Researcher: The target is dihydroneopterin aldolase from Anaplasma phagocytophilum. Its site is mostly helical, with neighbouring loops and a short stretch of strand, and the binder is an antibody Fv.

Target sequence: MVFQLNIEDLVVFMCIGVYNWERIIKQKVYVSINVTYSSEQGGEFLDYDTFSQRIIELLTAKDYLLLEDAISDVISFIVLEHETTLACEVKIYKPVVSFLRDSKSISISAIWNKDR

Starting binder: VH: EVQLLESGGGLVQPGGSLRLSCAASGFTVSDYYMSWVRQAPGKGLEWVSSINPGSGNTYYADSVKGRFTISRDNSKNTLYLQMNSLRAEDTAVYYCAREPGGFYSPKPTQPVWGQGTTVTVSS VL: QAVLTQPASLSASPGASASLTCTLRSGNIVGHQFVYWYQQKPGSPPQYLLRYNSDSSKQQGSGVPSRFSGSKDASANAGILLISGLQSEDEADYYCMIYAGLDLVFGGGTKLTVL

A model of the two together, with the target as the first chain:
């Protein structure tokens, strides 16, 4: 069987960005994850609680400069821990507070496929 | 057949440098997390460094940060560990390992370890 | 900082069973992740034995006899390597490992003596 796990807007407080204040102040970001995986009879299922907790721990253990690096680490964790993963998509976004921009948030997403 | 072969170990004085190599066969190095793990004489296993197959991001144990650099050369299918500012406590057998969960591998995988190369840091 | 604790030594008789523990001391709950097990004989590199998360999420290493198995003790926050039908060739050092994020954390190792 092929299953999909969807996590929508997982809240993480983490350091992220290139500016000095971003390297010392934790920002509220939202992580959305879609994992496509195979499960054989009596097989491997993704546990949402464990999965979410470990992603939060991963993202809060390091000070990331770029959202792309944070996304890469999340994807790598999923693939490393769950060998039955066939594909995943990770999106991270943060609200933008700027009087000079029309955008309400800045986000980066990445898609990984086992077959490319 | 999957194999890892480490080389470049030897005797070096404190403060010196060495570059270790790990030649891989039977798989593409850039498809997997690759790591270095060391074992001091009579001691346990200690993780040293890893490299991400996708992004190329690198990770280091606190004991080696700023002194060691992991890298790979995809054209030679080879993993490297550049070791600078070597200390007596860096004396160990250094193992190259392919971590599980083949990032771009179509099949389930398991950890694979090389035979190790010995680094001795002494005056 | 994640720390894995293993007893330094364990002895057991041929044909008996040995239960090697690997206790996680900080932060993480062992029930939420794979525990990896390696065997190392003198003068040789470590050899992968198995990894265990749950009965539905585990892997036996290629060529590793079925008498090696993994489990967990949730009350002790510990991974367990069970070796049944002990043979003299099972005398070795045994290491557990987990991922703390993407970092590898090894236990200190247990020397198993078969006598």
């Amino acid at each position: 069987m092929v299953f999909q796990l969807n996590i929508e807007d997982l809240v993480v407080f983490m350091c992220i960005g290139v500016y000095n204040w971003e390297r010392i102040i934790k920002q509220k970001v939202y992580v959305s994850i879609n994992v496509t995986y195979s499960s054989e009879q009596g097989g491997e299922f993704l546990d949402y609680d464990t999965f979410s907790q470990r992603i939060i721990e991963l993202l809060t253990a390091k000070d990331y400069l770029l959202l792309e690096d944070a996304i890469s680490d999340v994807i790598s964790f999923i693939v490393l821990e769950h060998e039955t993963t066939l594909a995943c998509e990770v999106k991270i976004y943060k609200p933008v507070v700027s009087f000079l921009r029309d955008s309400k948030s800045i986000s980066i997403s990445a898609i990984w496929n086992k077959d490319r | 057949e999957v194999q890892l072969l480490e080389s470049g170990g030897g005797l070096v004085q404190p403060g010196g440098s060495l570059r270790l190599s790990c030649a891989a066969s039977g798989f593409t190095v850039s498809d997997y997390y690759m790591s270095w793990v060391r074992q001091a004489p009579g001691k346990g296993l200690e993780w040293v460094s890893s490299i991400n197959p996708g992004s190329g991001n690198t990770y280091y144990a606190d004991s080696v940060k700023g002194r060691f650099t992991i890298s790979r050369d995809n054209s030679k299918n080879t993993l490297y560990l550049q070791m600078n500012s070597l200390r007596a406590e860096d004396t160990a057998v250094y193992y190259c390992a392919r971590e599980p969960g083949g990032f771009y591998s179509p099949k389930p995988t398991q950890p694979v370890w090389g035979q190790g190369t010995t680094v001795t840091v002494s005056s | 900082q994640a720390v894995l604790t293993q007893p330094a030594s364990l002895s057991a008789s041929p044909g008996a069973s040995a239960s090697l523990t690997c206790t996680l001391r900080s932060g993480n709950i062992v029930g939420h992740q794979f525990v990896y097990w390696y065997q190392q004989k003198p003068g040789s590199p470590p050899q992968y034995l198995l990894r265990y998360n749950s009965d539905s999420s585990k892997q036996q290493g290629s060529g590793v006899p079925s008498r090696f198995s993994g489990s967990k003790d949730a009350s002790a926050n510990a991974g367990i390597l069970l070796i049944s039908g002990l043979q003299s060739e099972d005398e070795a050092d045994y290491y557990c490992m987990i991922y703390a994020g993407l970092d590898l954390v090894f236990g200190g190792g247990t020397k198993l003596t078969v006598l």

Modeller: The structures and binding effects are all predictions, and experiments might show something different. Numbering is sequential along each chain. Binder residues carry HC or LC for heavy or light chain, and unlabelled residues are the target's. The parent is the best design so far.

Researcher: What happens with HC Y104N, LC F34W and LC Y99V?

Modeller: HC Tyr104 rests against Arg116, LC Phe34 grazes Glu81, and LC Tyr99 touches Leu80 and makes a backbone hydrogen bond to Arg54. The mutant scores below the parent, with no reliable placement. Losing two tyrosine rings may outweigh enlarging another aromatic.

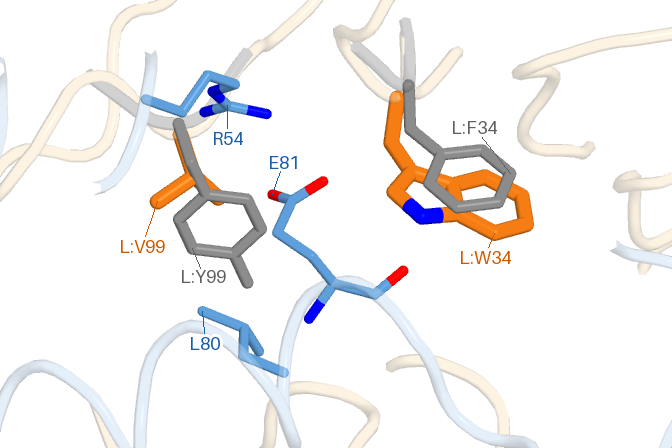
LC F34W and LC Y99V on the parent's pose, with old side chains gray, new ones orange, and target Arg54, Leu80 and Glu81 blue. Each close-up shows one of several predicted models, with close polar atoms joined by dashes; the text follows the consensus of the predictions, so the two can differ.

Researcher: And HC G54L alone?

Modeller: HC Gly54 has no lasting target contact, yet the mutant scores far below the parent. Its docking is uncertain. This CDR-H2 turn may need glycine's flexibility or small size.

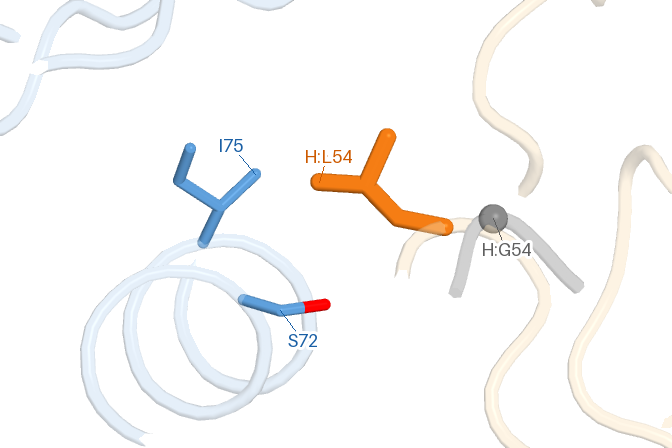
HC G54L with target Ser72 and Ile75.

Researcher: How about HC S55L, LC N28Y and LC S57E?

Modeller: HC Ser55 hydrogen-bonds to Ser72, while LC Asn28 brushes Glu57 and LC Ser57 brushes Glu44. Together the swaps score far below the parent, leaving the pose unresolved. Leucine cannot keep the serine's bond, and the new glutamate may repel Glu44.

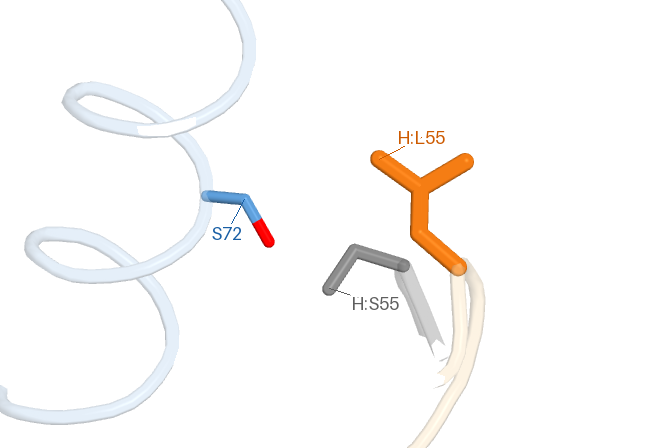
HC S55L on the parent's pose, with target Ser72.

Researcher: What about HC Y59N, HC F103Y and LC S56R?

Modeller: HC Tyr59 lies against Lys62 and Asp73, hydrogen-bonding to the latter. HC Phe103 covers Ile75, Ser76, Val79 and Trp112, with a backbone bond to Trp112. LC Ser56 skims Gly42, Gly43 and Glu44. This mutant scores above the parent and replaces it.

HC Asn59 bonds to Lys62, HC Tyr103 keeps the three hydrophobic partners, and LC Arg56 reaches the backbone of Gly42. Elsewhere HC Tyr33 meets Leu80, HC Asn52 bonds to Asp73 and LC His32 to Asp47. Arginine's reach may help, though no swap is isolated.

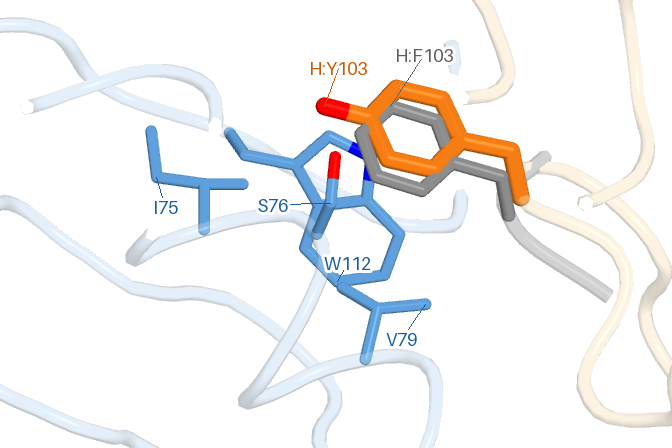
HC F103Y with target Ile75, Ser76, Val79 and Trp112.

Researcher: What do LC S54Y, LC S57K and LC L102M do?

Modeller: Both serines touch Glu44, LC Ser54 only faintly, and LC Leu102 nestles among Leu58, Asp73, Ser76 and Phe77. The result scores far below the parent and has no dependable pose. Flexible methionine may fit less snugly than leucine, or the larger residues may crowd Glu44.

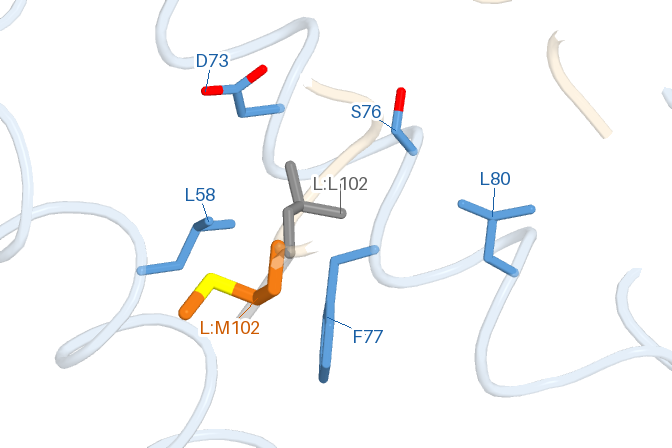
LC L102M with target Leu58, Asp73, Ser76, Phe77 and Leu80.

Researcher: And the reversal HC N59Y by itself?

Modeller: HC Asn59 hydrogen-bonds to Lys62. Restoring tyrosine scores far below the parent, with no clear placement. The starting design accommodates this ring, so its effect probably depends on the other residues present.

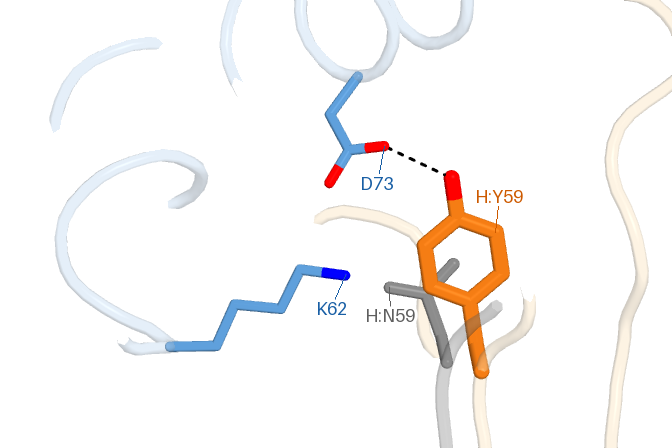
HC N59Y with target Lys62 and Asp73.

Researcher: How does HC T58Q fare?

Modeller: HC Thr58 bonds to Lys62 through its backbone. The mutant scores about level with the parent, which stays. Glutamine keeps that bond, plausibly because it needs no particular side chain, although LC His32 loses its bond to Asp47.

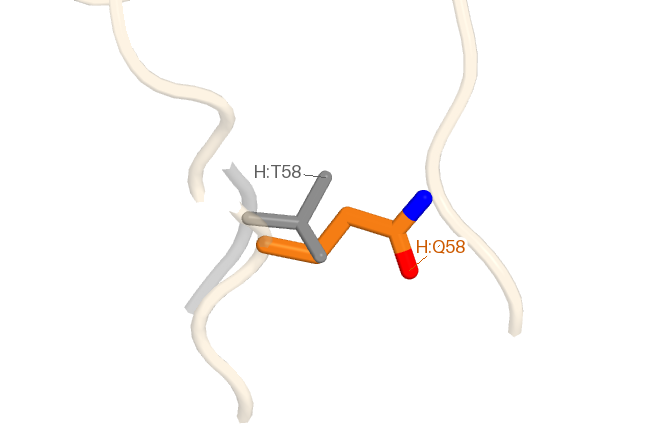
A close-up of HC T58Q.

Researcher: What of HC S55G, LC R51S and LC G101K?

Modeller: HC Ser55 now only grazes Ser72, the framework's LC Arg51 forms a salt bridge with Glu83, and LC Gly101 skims Arg54, Leu58 and Phe77. This set scores far below the parent and finds no settled pose. Serine cannot supply the bridge's charge, and lysine may be too large for the glycine's place.

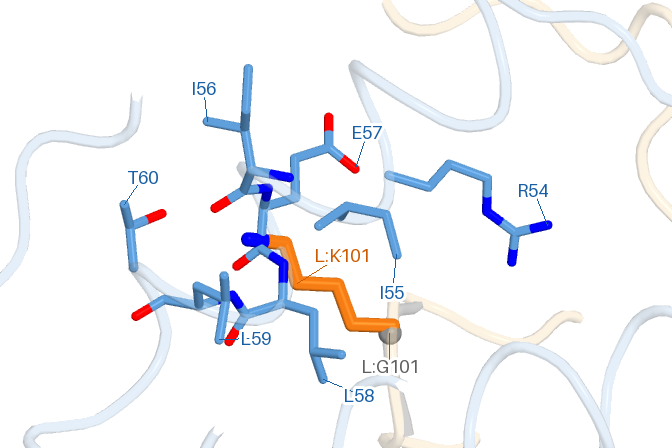
LC G101K on the parent's pose, with target residues Arg54 through Thr60.

Researcher: And HC Y33V with HC N59Y and HC Y103F?

Modeller: HC Tyr33 touches Leu80, HC Asn59 bonds to Lys62, and HC Tyr103 covers Ile75, Val79 and Trp112. Scoring far above the parent, this mutant takes over.

HC Val33 still meets Leu80, HC Tyr59 recovers its original contacts with Lys62 and Asp73, and HC Phe103 regains Ser76. LC His32 trades its Asp47 bond for a backbone bond to Arg54. Since HC N59Y alone does poorly, the accompanying swaps appear to matter. Perhaps the compact valine lets the tyrosine settle against the helix.

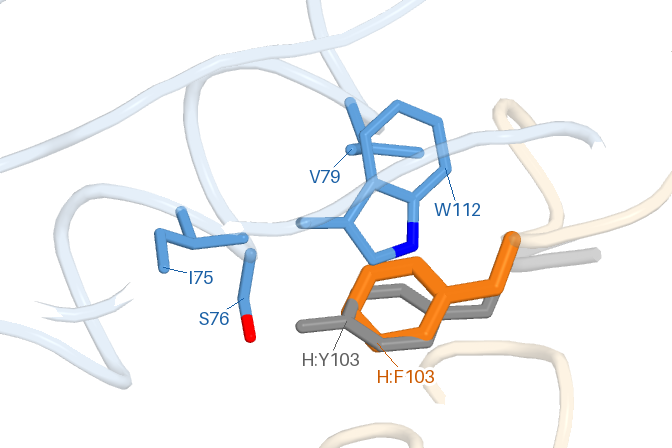
HC Y103F with target Ile75, Ser76, Val79 and Trp112.

Researcher: What comes of HC G101A, LC F34A and LC V35I?

Modeller: HC Gly101 lightly touches Val79, Leu80 and Glu83, LC Phe34 grazes Glu81, and LC Val35 has no regular target partner. The mutant scores far below the parent, its placement uncertain. Such faint contacts don't explain the drop, which may reflect altered loop support.

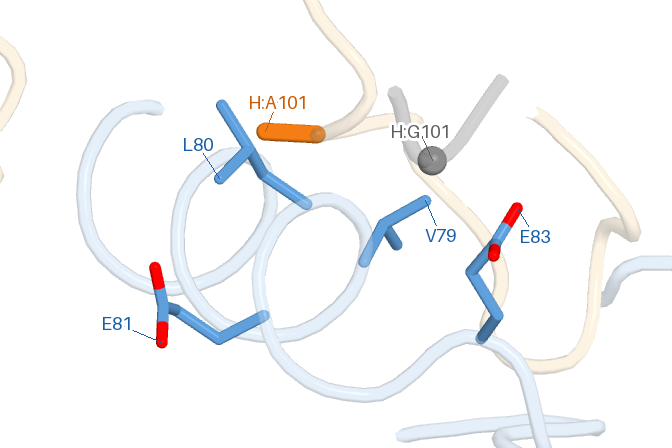
HC G101A on the parent's pose, with target Val79, Leu80, Glu81 and Glu83.

Researcher: And LC Q33Y alone?

Modeller: LC Gln33 leans on Arg54. The swap scores above the parent and is carried forward. Tyrosine spans Arg54 and Glu57 and hydrogen-bonds to the glutamate, so a broad ring with a polar tip seems to suit this charged pair. LC Gly101 also gains a backbone bond to Glu57, and HC Lys107 meets Glu83.

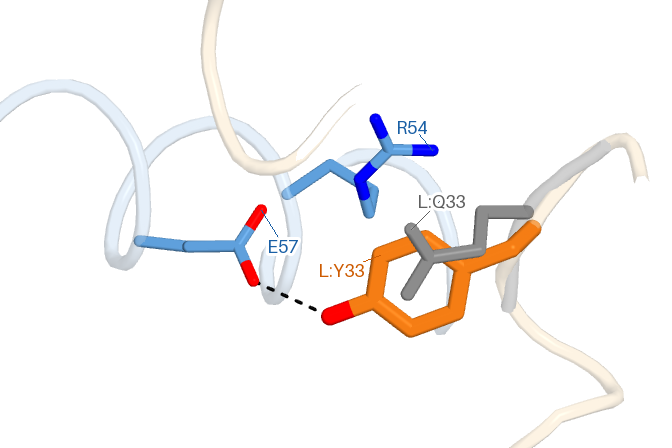
LC Q33Y with target Arg54 and Glu57.

Researcher: How about HC G101P, HC T109S and LC H32Y?

Modeller: HC Gly101 skims Val79, Leu80 and Glu83, and HC Thr109 bonds to Glu83 through both backbone and side chain. LC His32 touches Thr50 and Gln53, with a backbone bond to Arg54. The combination scores far below the parent.

Proline and tyrosine make fuller contact, but HC Ser109 scarcely reaches Glu83. Despite some gains elsewhere, HC Val33 loses Leu80, HC Asn52 its Asp73 bond and HC Pro53 its contact with Ser76. A stiffened CDR-H3 may shift the heavy chain.

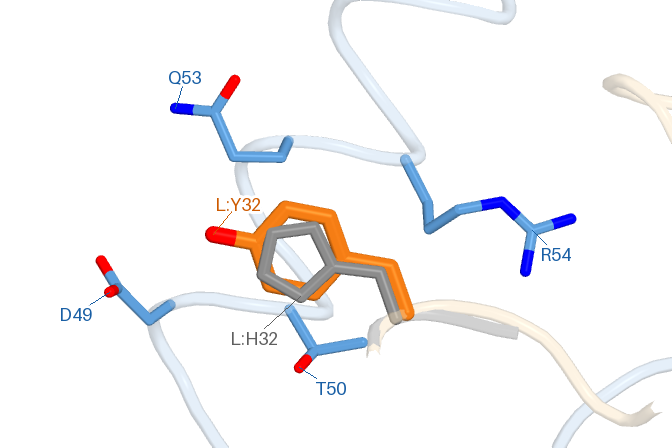
LC H32Y with target Asp49, Thr50, Gln53 and Arg54.

Researcher: What happens with HC S55H, HC P108K and LC Y99W?

Modeller: HC Ser55 bonds to Ser72, HC Pro108 brushes Glu83, and LC Tyr99 contacts Arg54 and Leu80. This one scores far below the parent. Tryptophan preserves the tyrosine's contacts, but histidine leaves Ser72 for Trp112, and lysine only grazes Glu40. HC Asn57 and LC Arg56 lose packing against Asp69 and Gly42, respectively. The serine's bond or the proline's rigidity may be what is missing.

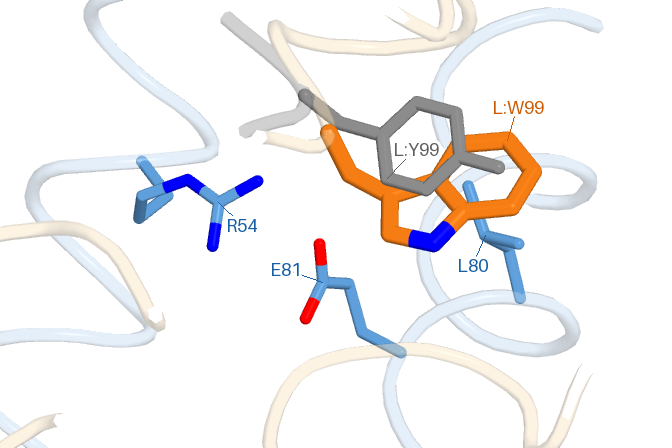
LC Y99W with target Arg54, Leu80 and Glu81.

Researcher: And HC Y104N, LC Y33T and LC F34N?

Modeller: HC Tyr104 lies along Lys114 and Arg116, LC Tyr33 spans Arg54 and Glu57, and LC Phe34 grazes Glu81. The mutant scores far below the parent. LC Asn34 gains hydrogen bonds to Glu81, but HC Asn104 hardly reaches Lys114, nor LC Thr33 Arg54, and contacts with Glu83 thin out. The added bonds apparently cannot make up for the lost ring surfaces.

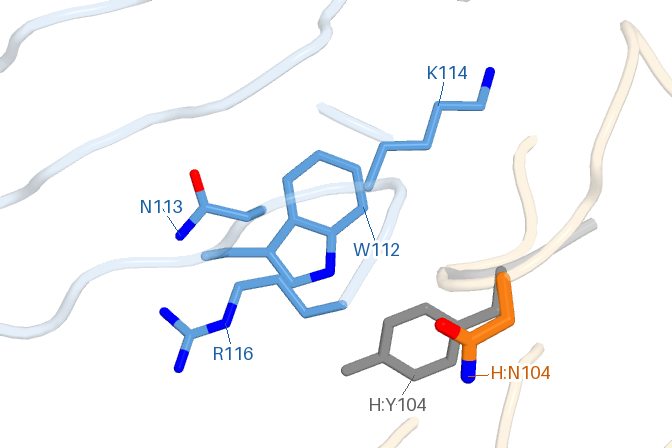
HC Y104N with target Trp112, Asn113, Lys114 and Arg116.

Researcher: What does HC Y59Q do?

Modeller: HC Tyr59 rests on Lys62 and bonds to Asp73. Glutamine scores roughly even with it, so the parent stays. HC Gln59 bonds to Lys62, and other contacts rearrange: HC Ser105 gains a backbone bond to Lys114, for example, while HC Ser55 loses its Ser72 bond. Gains and losses may cancel.

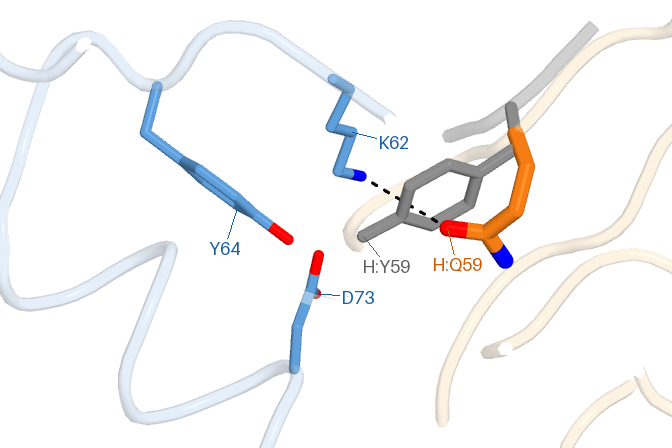
HC Y59Q with target Lys62, Tyr64 and Asp73.

Researcher: What about HC P53H, LC Y33D and LC G101E?

Modeller: HC Pro53 sits against Ser76, LC Tyr33 covers Arg54 and bonds to Glu57, and the LC Gly101 backbone also bonds to Glu57. These swaps score far below the parent, without a trustworthy pose. Two new acids near Glu57 probably repel it, and histidine may crowd Ser76.

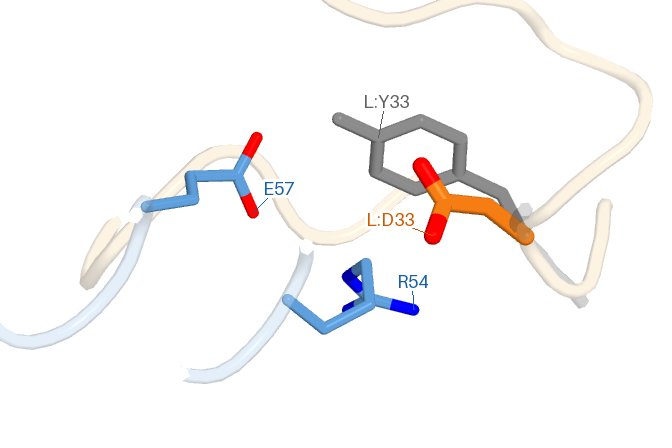
LC Y33D on the parent's pose, with target Arg54 and Glu57.

Researcher: And HC S55R, LC R51P and LC R56G?

Modeller: HC Ser55 bonds to Ser72, LC Arg51 pairs with Glu83, and LC Arg56 touches Gly42 and bonds to the Gly43 backbone. The mutant scores far below the parent, and its docking is unresolved. Removing both arginines probably costs two anchors, while proline may distort the framework.

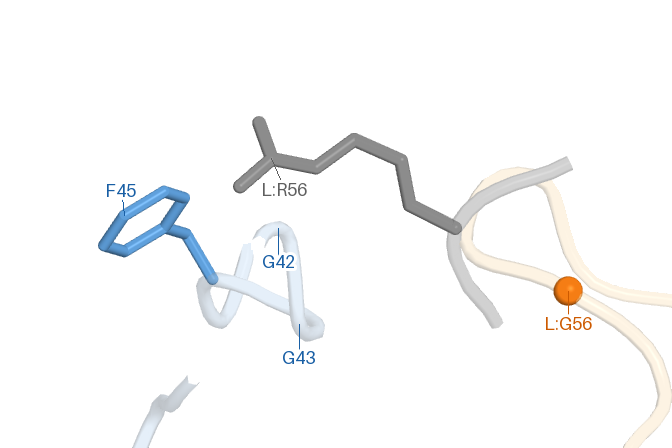
LC R56G on the parent's pose, with target Gly42, Gly43 and Phe45.

Researcher: Which design ranks highest overall?

Modeller: The one carrying HC Y33V, LC Q33Y and LC S56R, with HC Tyr59 and HC Phe103 restored. It scores far above the start, and its interface is predicted with confidence.

Its sequence: VH: EVQLLESGGGLVQPGGSLRLSCAASGFTVSDYVMSWVRQAPGKGLEWVSSINPGSGNTYYADSVKGRFTISRDNSKNTLYLQMNSLRAEDTAVYYCAREPGGFYSPKPTQPVWGQGTTVTVSS VL: QAVLTQPASLSASPGASASLTCTLRSGNIVGHYFVYWYQQKPGSPPQYLLRYNSDRSKQQGSGVPSRFSGSKDASANAGILLISGLQSEDEADYYCMIYAGLDLVFGGGTKLTVL

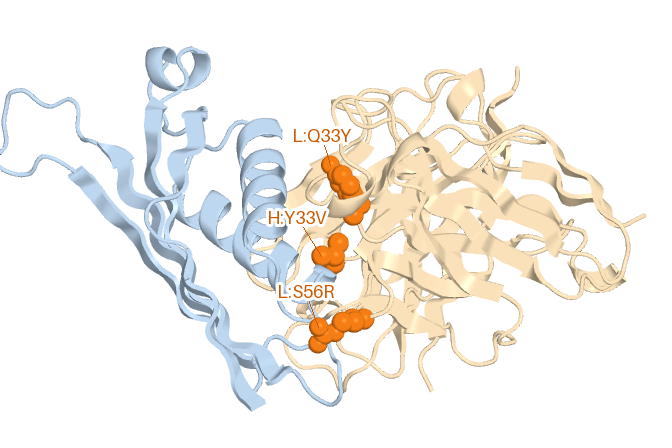
The whole complex, with the target pale blue, the binder pale orange and side chains differing from the start as orange spheres.

Researcher: So what does this target want from a binder?

Modeller: The predictions favor a hydrophobic centre, with HC Phe103 against Ile75, Val79 and Trp112, LC Leu102 against Leu58 and Phe77, and HC Val33 and LC Tyr99 against Leu80. Around it, they favor tyrosines lying along charged side chains: LC Tyr33 on Arg54 and Glu57, the one gain isolated by a single swap, and HC Tyr104 on Lys114 and Arg116. HC position 59 accepts tyrosine or glutamine in this background.

The favored polar anchors are LC Arg51 and HC Thr109 at Glu83, LC Arg56 at the Gly42 loop, and small hydrogen-bonding residues, HC Asn52, HC Ser55 and HC Asn57, around Ser72 and Asp73.

The predictions also favor keeping HC Gly54. Less certainly, because those swaps come in groups, they argue against enlarging HC Ser55 or either chain's Gly101, shrinking HC Tyr104 or LC Tyr33, removing the two arginines, or placing acids beside Glu44 and Glu57.